The target is a bacterial two-component system response regulator, with this sequence: MKKILIIDDDEDIISLIKIILENESYSVIGASSGEEGIKTAIKQKPELILLDIMMPIMDGWEILKMLRTEESTRKIPVAMLTCKTDVKDKLTGLQEGAIDYITKPFSPEELIERVDKIFKILHI

The starting design is a helical minibinder of 93 residues: RDRARRRLIILATLGDLLAAAQASPAEGERFLELARAVLRVLRSRTEREPDPAERARQEREVDEYERAIEERGPDRLRPLREHGRRAYRRARQ

Folding the sequences together gives this model.
């Protein structure tokens, strides 16, 4: 069972993503802060991280940089979740090493398709 | 951070699940079960709303979704699917 970490400061969004992805046989772990997310990524070593870029204390770009600095997590694929569709935000994500850029809101089908595609492309 | 926008995302997901339930007779019950799970998330969020007037408005909205799911008629679900589509468009802005 493939393990996914969601980092989002809204616990209801975490619950929503769990409902969608666990129905597709993924194992989903939630973290409601950047600090918790980084610690969980180190301990649980998920195969994919879904990262909200607009958290109030530490923005997602800083968290992505920290994940890339830490040796045990630097190779874990990260897909950014954002309410922004701005091309500059997408380019920033690619420059910082994100594998995908998923715009909120997403339909359940859209989220599943993106996650499935990531695992298929990475042969995990 | 936008609490109202995040609530619209949850509503949009609920609307999509209701639409999927009506479009797929073979999987309709599975989609309704997922919709009920999402509805529970929405009710829990509503209970945490600090403004009493806004909480009451949100409670009425959640109650309407719950009744429609229990009655399982296309006439009961169509307005809520349309409401979810509007929430989806607003959240994408």
């Amino acid at each position: 069972m493939k393990k996914i970490l969601i980092i989002d400061d809204d616990e209801d969004i975490i619950s929503l993503i769990k409902i969608i992805l666990e129905n597709e046989s993924y194992s989903v772990i939630g973290a409601s802060s950047g600090e918790e997310g980084i610690k969980t990524a180190i301990k649980q070593k998920p195969e994919l991280i879904l990262l909200d870029i607009m958290m109030p204390i530490m923005d997602g770009w800083e968290i992505l940089k920290m994940l890339r600095t830490e040796e045990s997590t630097r190779k874990i694929p990260v897909a950014m979740l954002t309410c922004k569709t701005d091309v500059k935000d997408k380019l920033t994500g690619l420059q910082e090493g994100a594998i995908d850029y998923i715009t909120k809101p997403f339909s359940p089908e859209e989220l599943i398709e993106r996650v499935d595609k990531i695992f298929k492309i990475l042969h995990i | 951070r936008d609490r109202a926008r995040r609530r619209l995302i949850i509503l949009a997901t609920l609307g999509d699940l209701l639409a999927a339930a009506q479009a797929s007779p073979a999987e309709g019950e599975r989609f309704l079960e997922l919709a009920r799970a999402v509805l529970r998330v929405l009710r829990s969020r509503t209970e945490r709303e600090p403004d009493p007037a806004e909480r009451a408005r949100q409670e009425r909205e959640v109650d309407e979704y719950e009744r429609a799911i229990e009655e399982r008629g296309p006439d009961r679900l169509r307005p809520l699917r349309e409401h979810g589509r509007r929430a989806y468009r607003r959240a994408r802005q």

Every structure and outcome here comes from computation, and none was measured. The starting design has no reliably predicted way of sitting on the target, so its contacts cannot be assigned. It is the first baseline, meaning the best design so far, from which each mutant is made and against which it is judged. All substitutions are in the binder.

What does R to H at position 45 do?

The mutant ranks lower and is dropped. A long, positive side chain in helix 2 becomes a shorter, mostly neutral ring. The charge may be useful, but neither design has a dependable placement to show how.

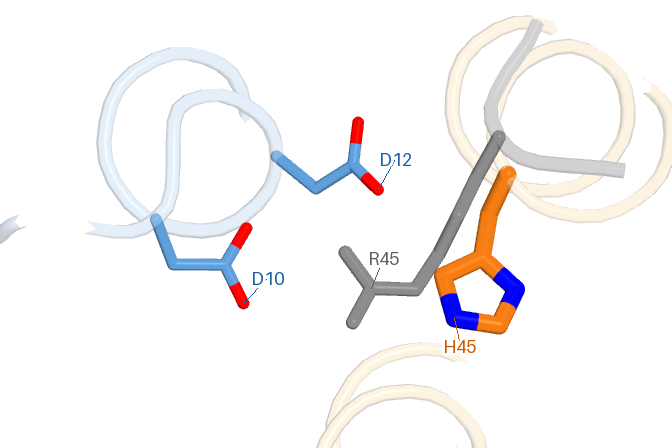
R to H at position 45, with the old side chain in gray, the new one in orange and target D10 and D12 in blue. In every panel, a dashed line is a polar contact in that particular model; the description keeps to bonds found in a majority of the models.

How does R to I at position 1 fare?

It gives a poorer predicted binder, so R1 stays. The loop at the start of the chain trades a charged residue for a hydrophobic one, and there are no trustworthy contacts to explain the decline.

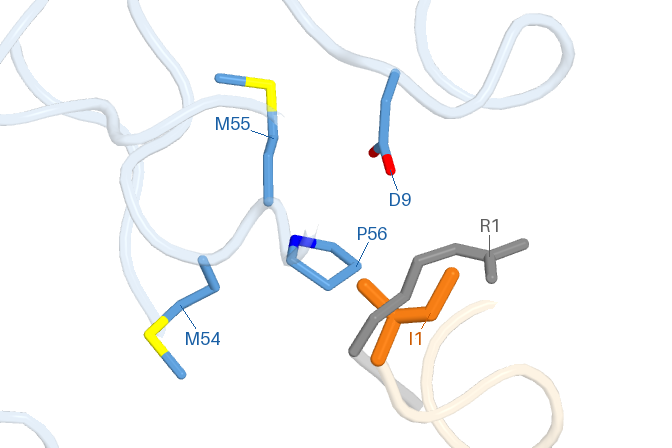
R to I at position 1, with target D9, M54, M55 and P56.

What about I to V at position 10, T to F at position 13 and R to L at position 92 together?

This mutant ranks lower and is set aside. Helix 1 loses a methyl group at one site and gains an aromatic ring at another, while helix 4 loses a charge. The placement remains uncertain, and no single substitution can be blamed.

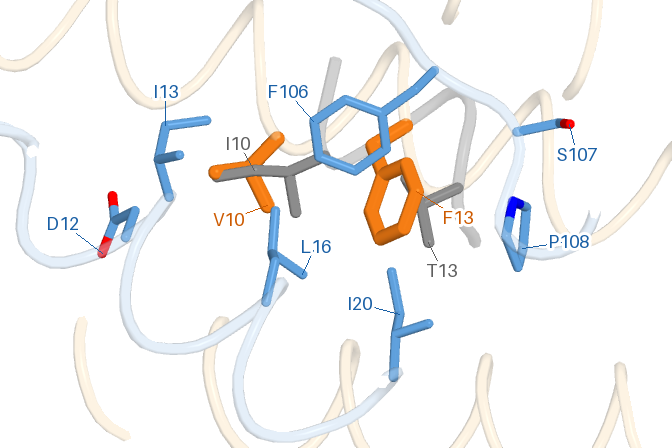
T to F at position 13 and I to V at position 10, with target residues including I13, L16, F106 and P108.

What follows from R to E at position 45?

The result is a poorer predicted binder, and R45 is retained. Both histidine and negatively charged glutamate fall short of arginine here, which suggests a preference for positive charge, though no reliable contact confirms it.

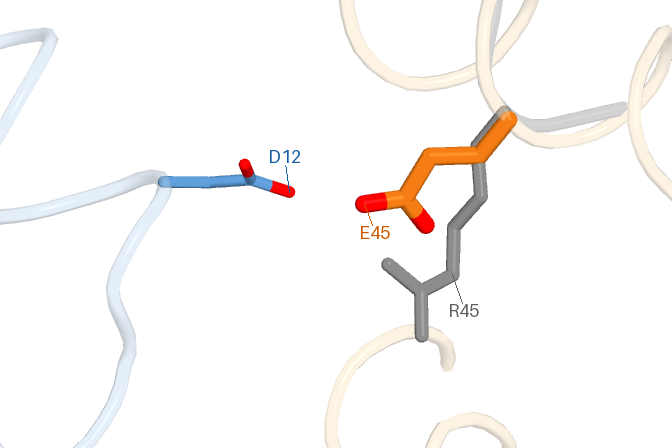
R to E at position 45, with target D12 and the old binder overlaid on the new pose.

Does R to H at position 1 make a difference?

The mutant ranks about level with the baseline and is not adopted. The terminal loop seems to tolerate a polar ring better than it does isoleucine, but the binder still has no settled position on the target.

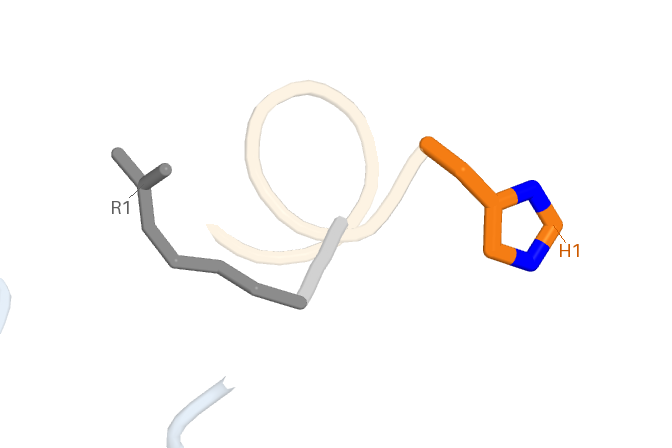
R to H at position 1, with the old binder overlaid on the new pose and no target residue near enough to draw.

How do R to L at position 1, L to I at position 34 and A to S at position 37 work in combination?

They rank lower, and none is kept. The terminal residue turns hydrophobic, while helix 2 takes two residues that generally favor helices less than those they replace. That could contribute, but the model offers no firm contacts to explain the result.

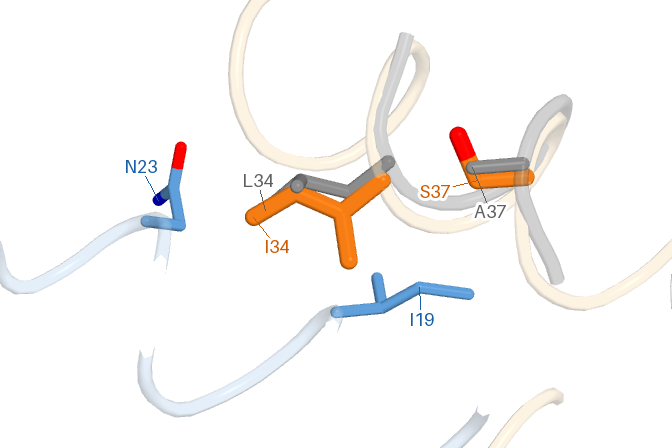
L to I at position 34 and A to S at position 37, with target I19 and N23.

What happens with L to Y at position 17, R to M at position 30 and R to Y at position 45?

The mutant is a poorer predicted binder, so the baseline stands. Helix 1 gains an aromatic ring and helix 2 loses two positive charges. This agrees with the other replacements of R45, although the pose is unresolved and the three effects cannot be separated.

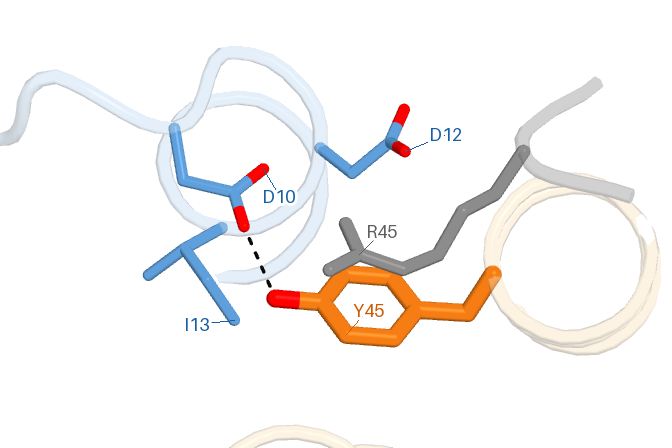
R to Y at position 45, with target D10, D12 and I13.

What is the effect of E to S at position 71?

The ranking is essentially unchanged, and E71 stays. Replacing an acidic side chain in helix 3 with a small, neutral one leaves the placement undecided, so this charge appears to matter little here.

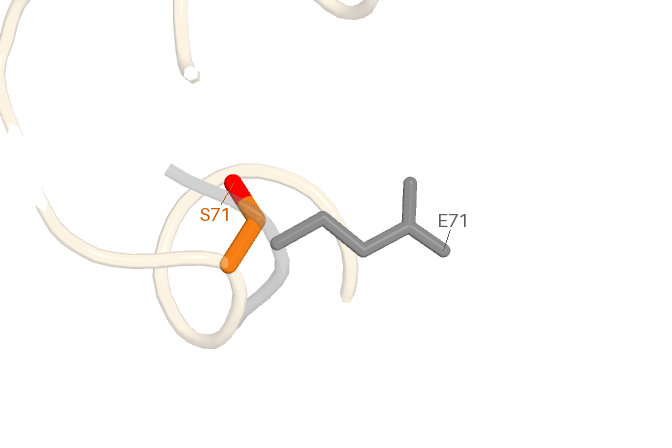
E to S at position 71, with no target residue within drawing distance.

What comes of R to H at position 1, A to L at position 20 and Y to I at position 88?

The mutant ranks higher, and all three substitutions enter the baseline. The binder now has a credible pose, with helices 1 and 2 against the target. Yet H1 in the terminal loop, L20 in helix 1 and I88 in helix 4 make no consistent target contact, so their contacts do not explain the gain. Since H1 alone made little difference, the cause may lie with the other two or with the combination, perhaps through the packing of the binder's own helices.

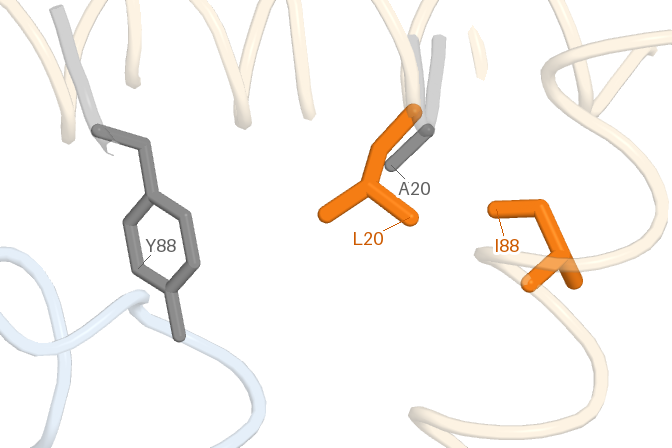
Y to I at position 88 and A to L at position 20, with the old binder overlaid on the new pose and no target residue near enough to draw.

How does the new baseline respond to A to T at position 37?

The modelled interface deteriorates sharply, so A37 is kept. This alanine in helix 2 rests against target I19, whereas the threonine mutant has no dependable pose. A larger, branched, partly polar side chain probably fits badly where two helices approach closely.

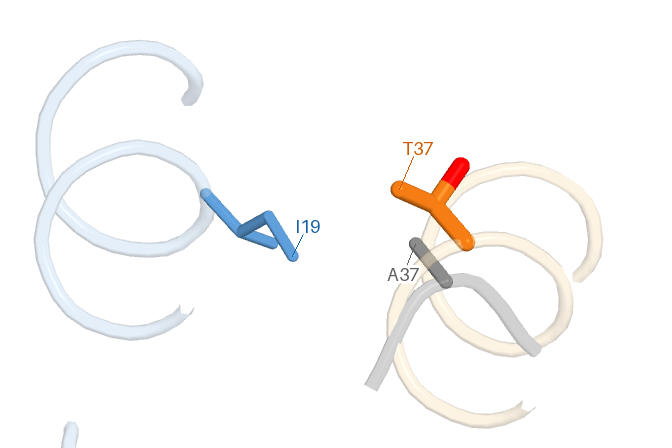
A to T at position 37, with target I19.

And R to H at position 48?

It ranks far lower and is discarded. Binder R48, in helix 2, forms a salt bridge with target D12, and with histidine the binder loses its defined placement. Histidine likely lacks both the reach and the charge to pair with that aspartate.

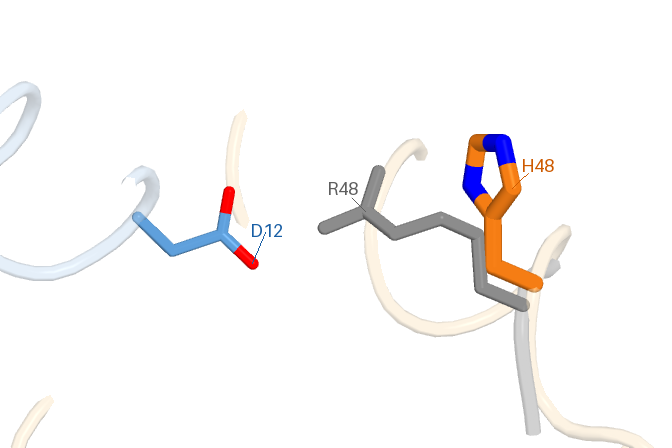
R to H at position 48, with target D12.

Where does V to L at position 38 lead?

It leads to a much poorer predicted binder, and V38 remains. From helix 2, the valine nestles against target L16 and I19, but the leucine mutant cannot be placed reliably. Both side chains are hydrophobic, so the patch appears to select for size and shape as well.

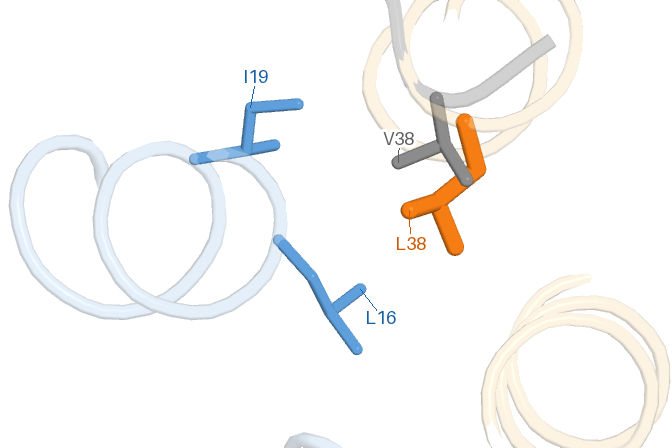
V to L at position 38, with target L16 and I19.

What do L to S at position 34, R to M at position 45 and R to H at position 48 do jointly?

The modelled interface deteriorates greatly, and the baseline is unchanged. Along helix 2, binder L34 lies against target N23, binder R45 forms salt bridges with target D10 and D12, and binder R48 also pairs with target D12. The mutant has no settled pose. H48 alone already causes a large drop, so the cost of the other two substitutions is unknown. The salt bridges do offer a plausible reason for the earlier preference for R45.

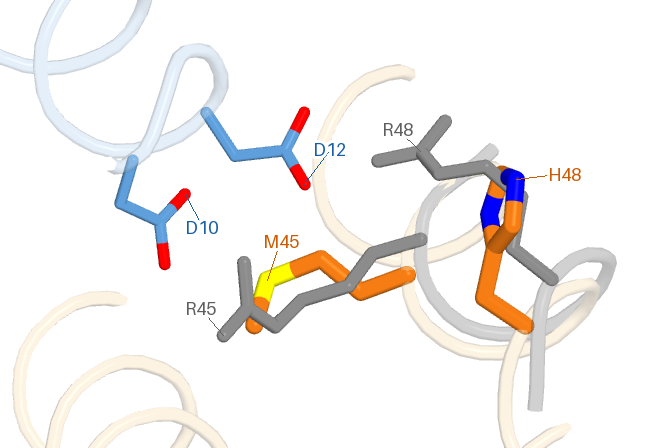
R to M at position 45 and R to H at position 48, with target D10 and D12 and the mutant overlaid on the earlier design's pose.

How does T to V at position 13 turn out?

The mutant is a better predicted binder and becomes the baseline. This helix 1 residue touches target L16 and P108 both before and after. Valine has nearly the shape of threonine, with a methyl in place of the hydroxyl, so it probably suits those nonpolar neighbors better without needing much more room.

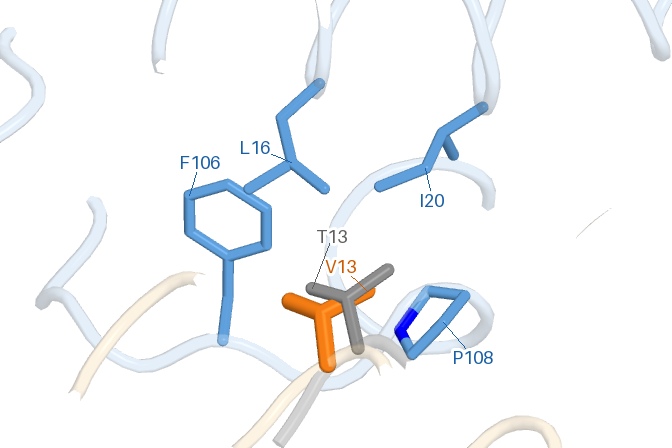
T to V at position 13, with target L16, I20, F106 and P108.

What about V to F at position 13?

It ranks far lower, so V13 is carried forward. Valine's fit against target L16 and P108 gives way to an uncertain placement of the whole binder. The ring is presumably too bulky for this site, which is also consistent with the earlier triple mutant containing F13.

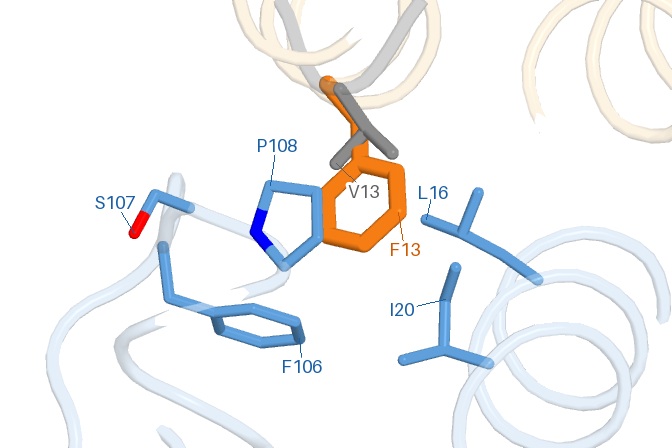
V to F at position 13, with target L16, I20, F106, S107 and P108.

What does R to A at position 92 bring?

The modelled interface improves, and A92 joins the baseline. Binder R92, in helix 4, leans on P105 in a target loop, while alanine has no lasting target contact. Binder A91 also leaves that proline, but binder I88 now meets it. Elsewhere, binder I10 gains contact with target D12, and binder V41 with target S15. Removing the long side chain may let the helices settle more favorably on the target.

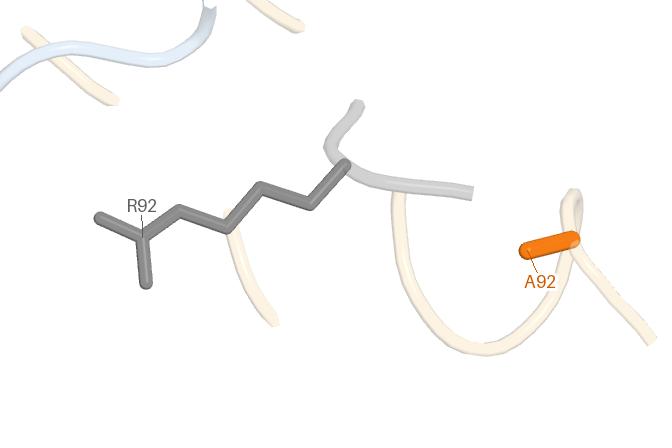
R to A at position 92, with the old binder overlaid on the new pose and no target residue close enough to show.

What results from R to T at position 6, G to D at position 73 and I to Y at position 88?

The mutant ranks far higher, and all three are kept. In helix 1, binder R6 forms salt bridges with target D8, D9, D10 and D52, touches target D10 and I13, and hydrogen bonds to the backbone of target M54. It also lies near the like charge of target K104. The shorter T6 still touches target D10 and I13, and hydrogen bonds to that aspartate. It may avoid the repulsion, and the cost of burying an arginine, while keeping a useful polar contact.

Binder D73, like the glycine it replaces, sits in a loop with no persistent target contact. Binder Y88 restores the starting residue and rests on target P105, as isoleucine does. Meanwhile, binder I10 loses contact with target D12, I13 and L16. Because the three substitutions arrive together, none can be given the credit alone.

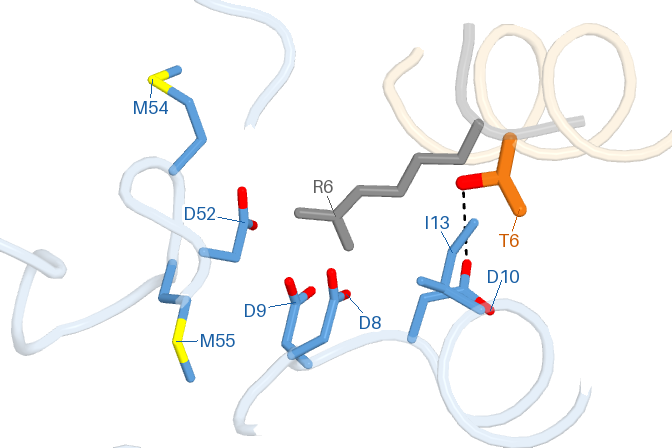
R to T at position 6, with target D8, D9, D10, I13, D52, M54 and M55.

Which design is best overall?

That last mutant is a far better predicted binder than the start, and its interface is modelled with confidence. It differs from the starting design in carrying H1, T6, V13, L20, D73 and A92, and its sequence is: HDRARTRLIILAVLGDLLALAQASPAEGERFLELARAVLRVLRSRTEREPDPAERARQEREVDEYERAIEERDPDRLRPLREHGRRAYRRAAQ

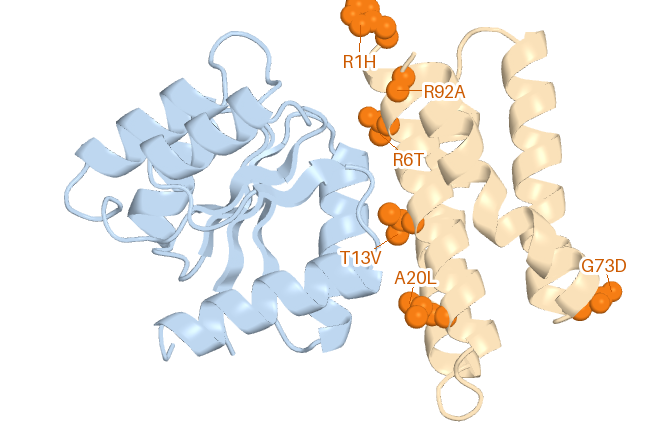
The whole final complex, with the target in pale blue, the binder in pale orange and the side chains that differ from the start as orange spheres.

What does this target want from a binder?

The predictions favor two helices that present compact, nonpolar side chains to the target's hydrophobic patch. Binder V13 meets target L16, F106 and P108, binder A37 meets target I19, and binder V38 meets target L16 and I19. Binder I9, A12, D16, L17 and L20 extend the interface along the target stretch from K104 to E109, joined by binder Y88 from helix 4, although none of these is tested alone.

Beside that patch, the predictions favor long, positive side chains, with binder R45 and R48 pairing with target D12 and binder R45 also reaching target D10. Binder R30 adds a salt bridge to target E24. A small residue is preferred to arginine at binder position 92, and a short, polar one at position 6 is part of the best combination, so more salt bridges do not automatically make a better design.

The predictions argue against an aromatic ring at binder position 13, threonine at 37, leucine at 38, and giving up the arginine at 45 or 48.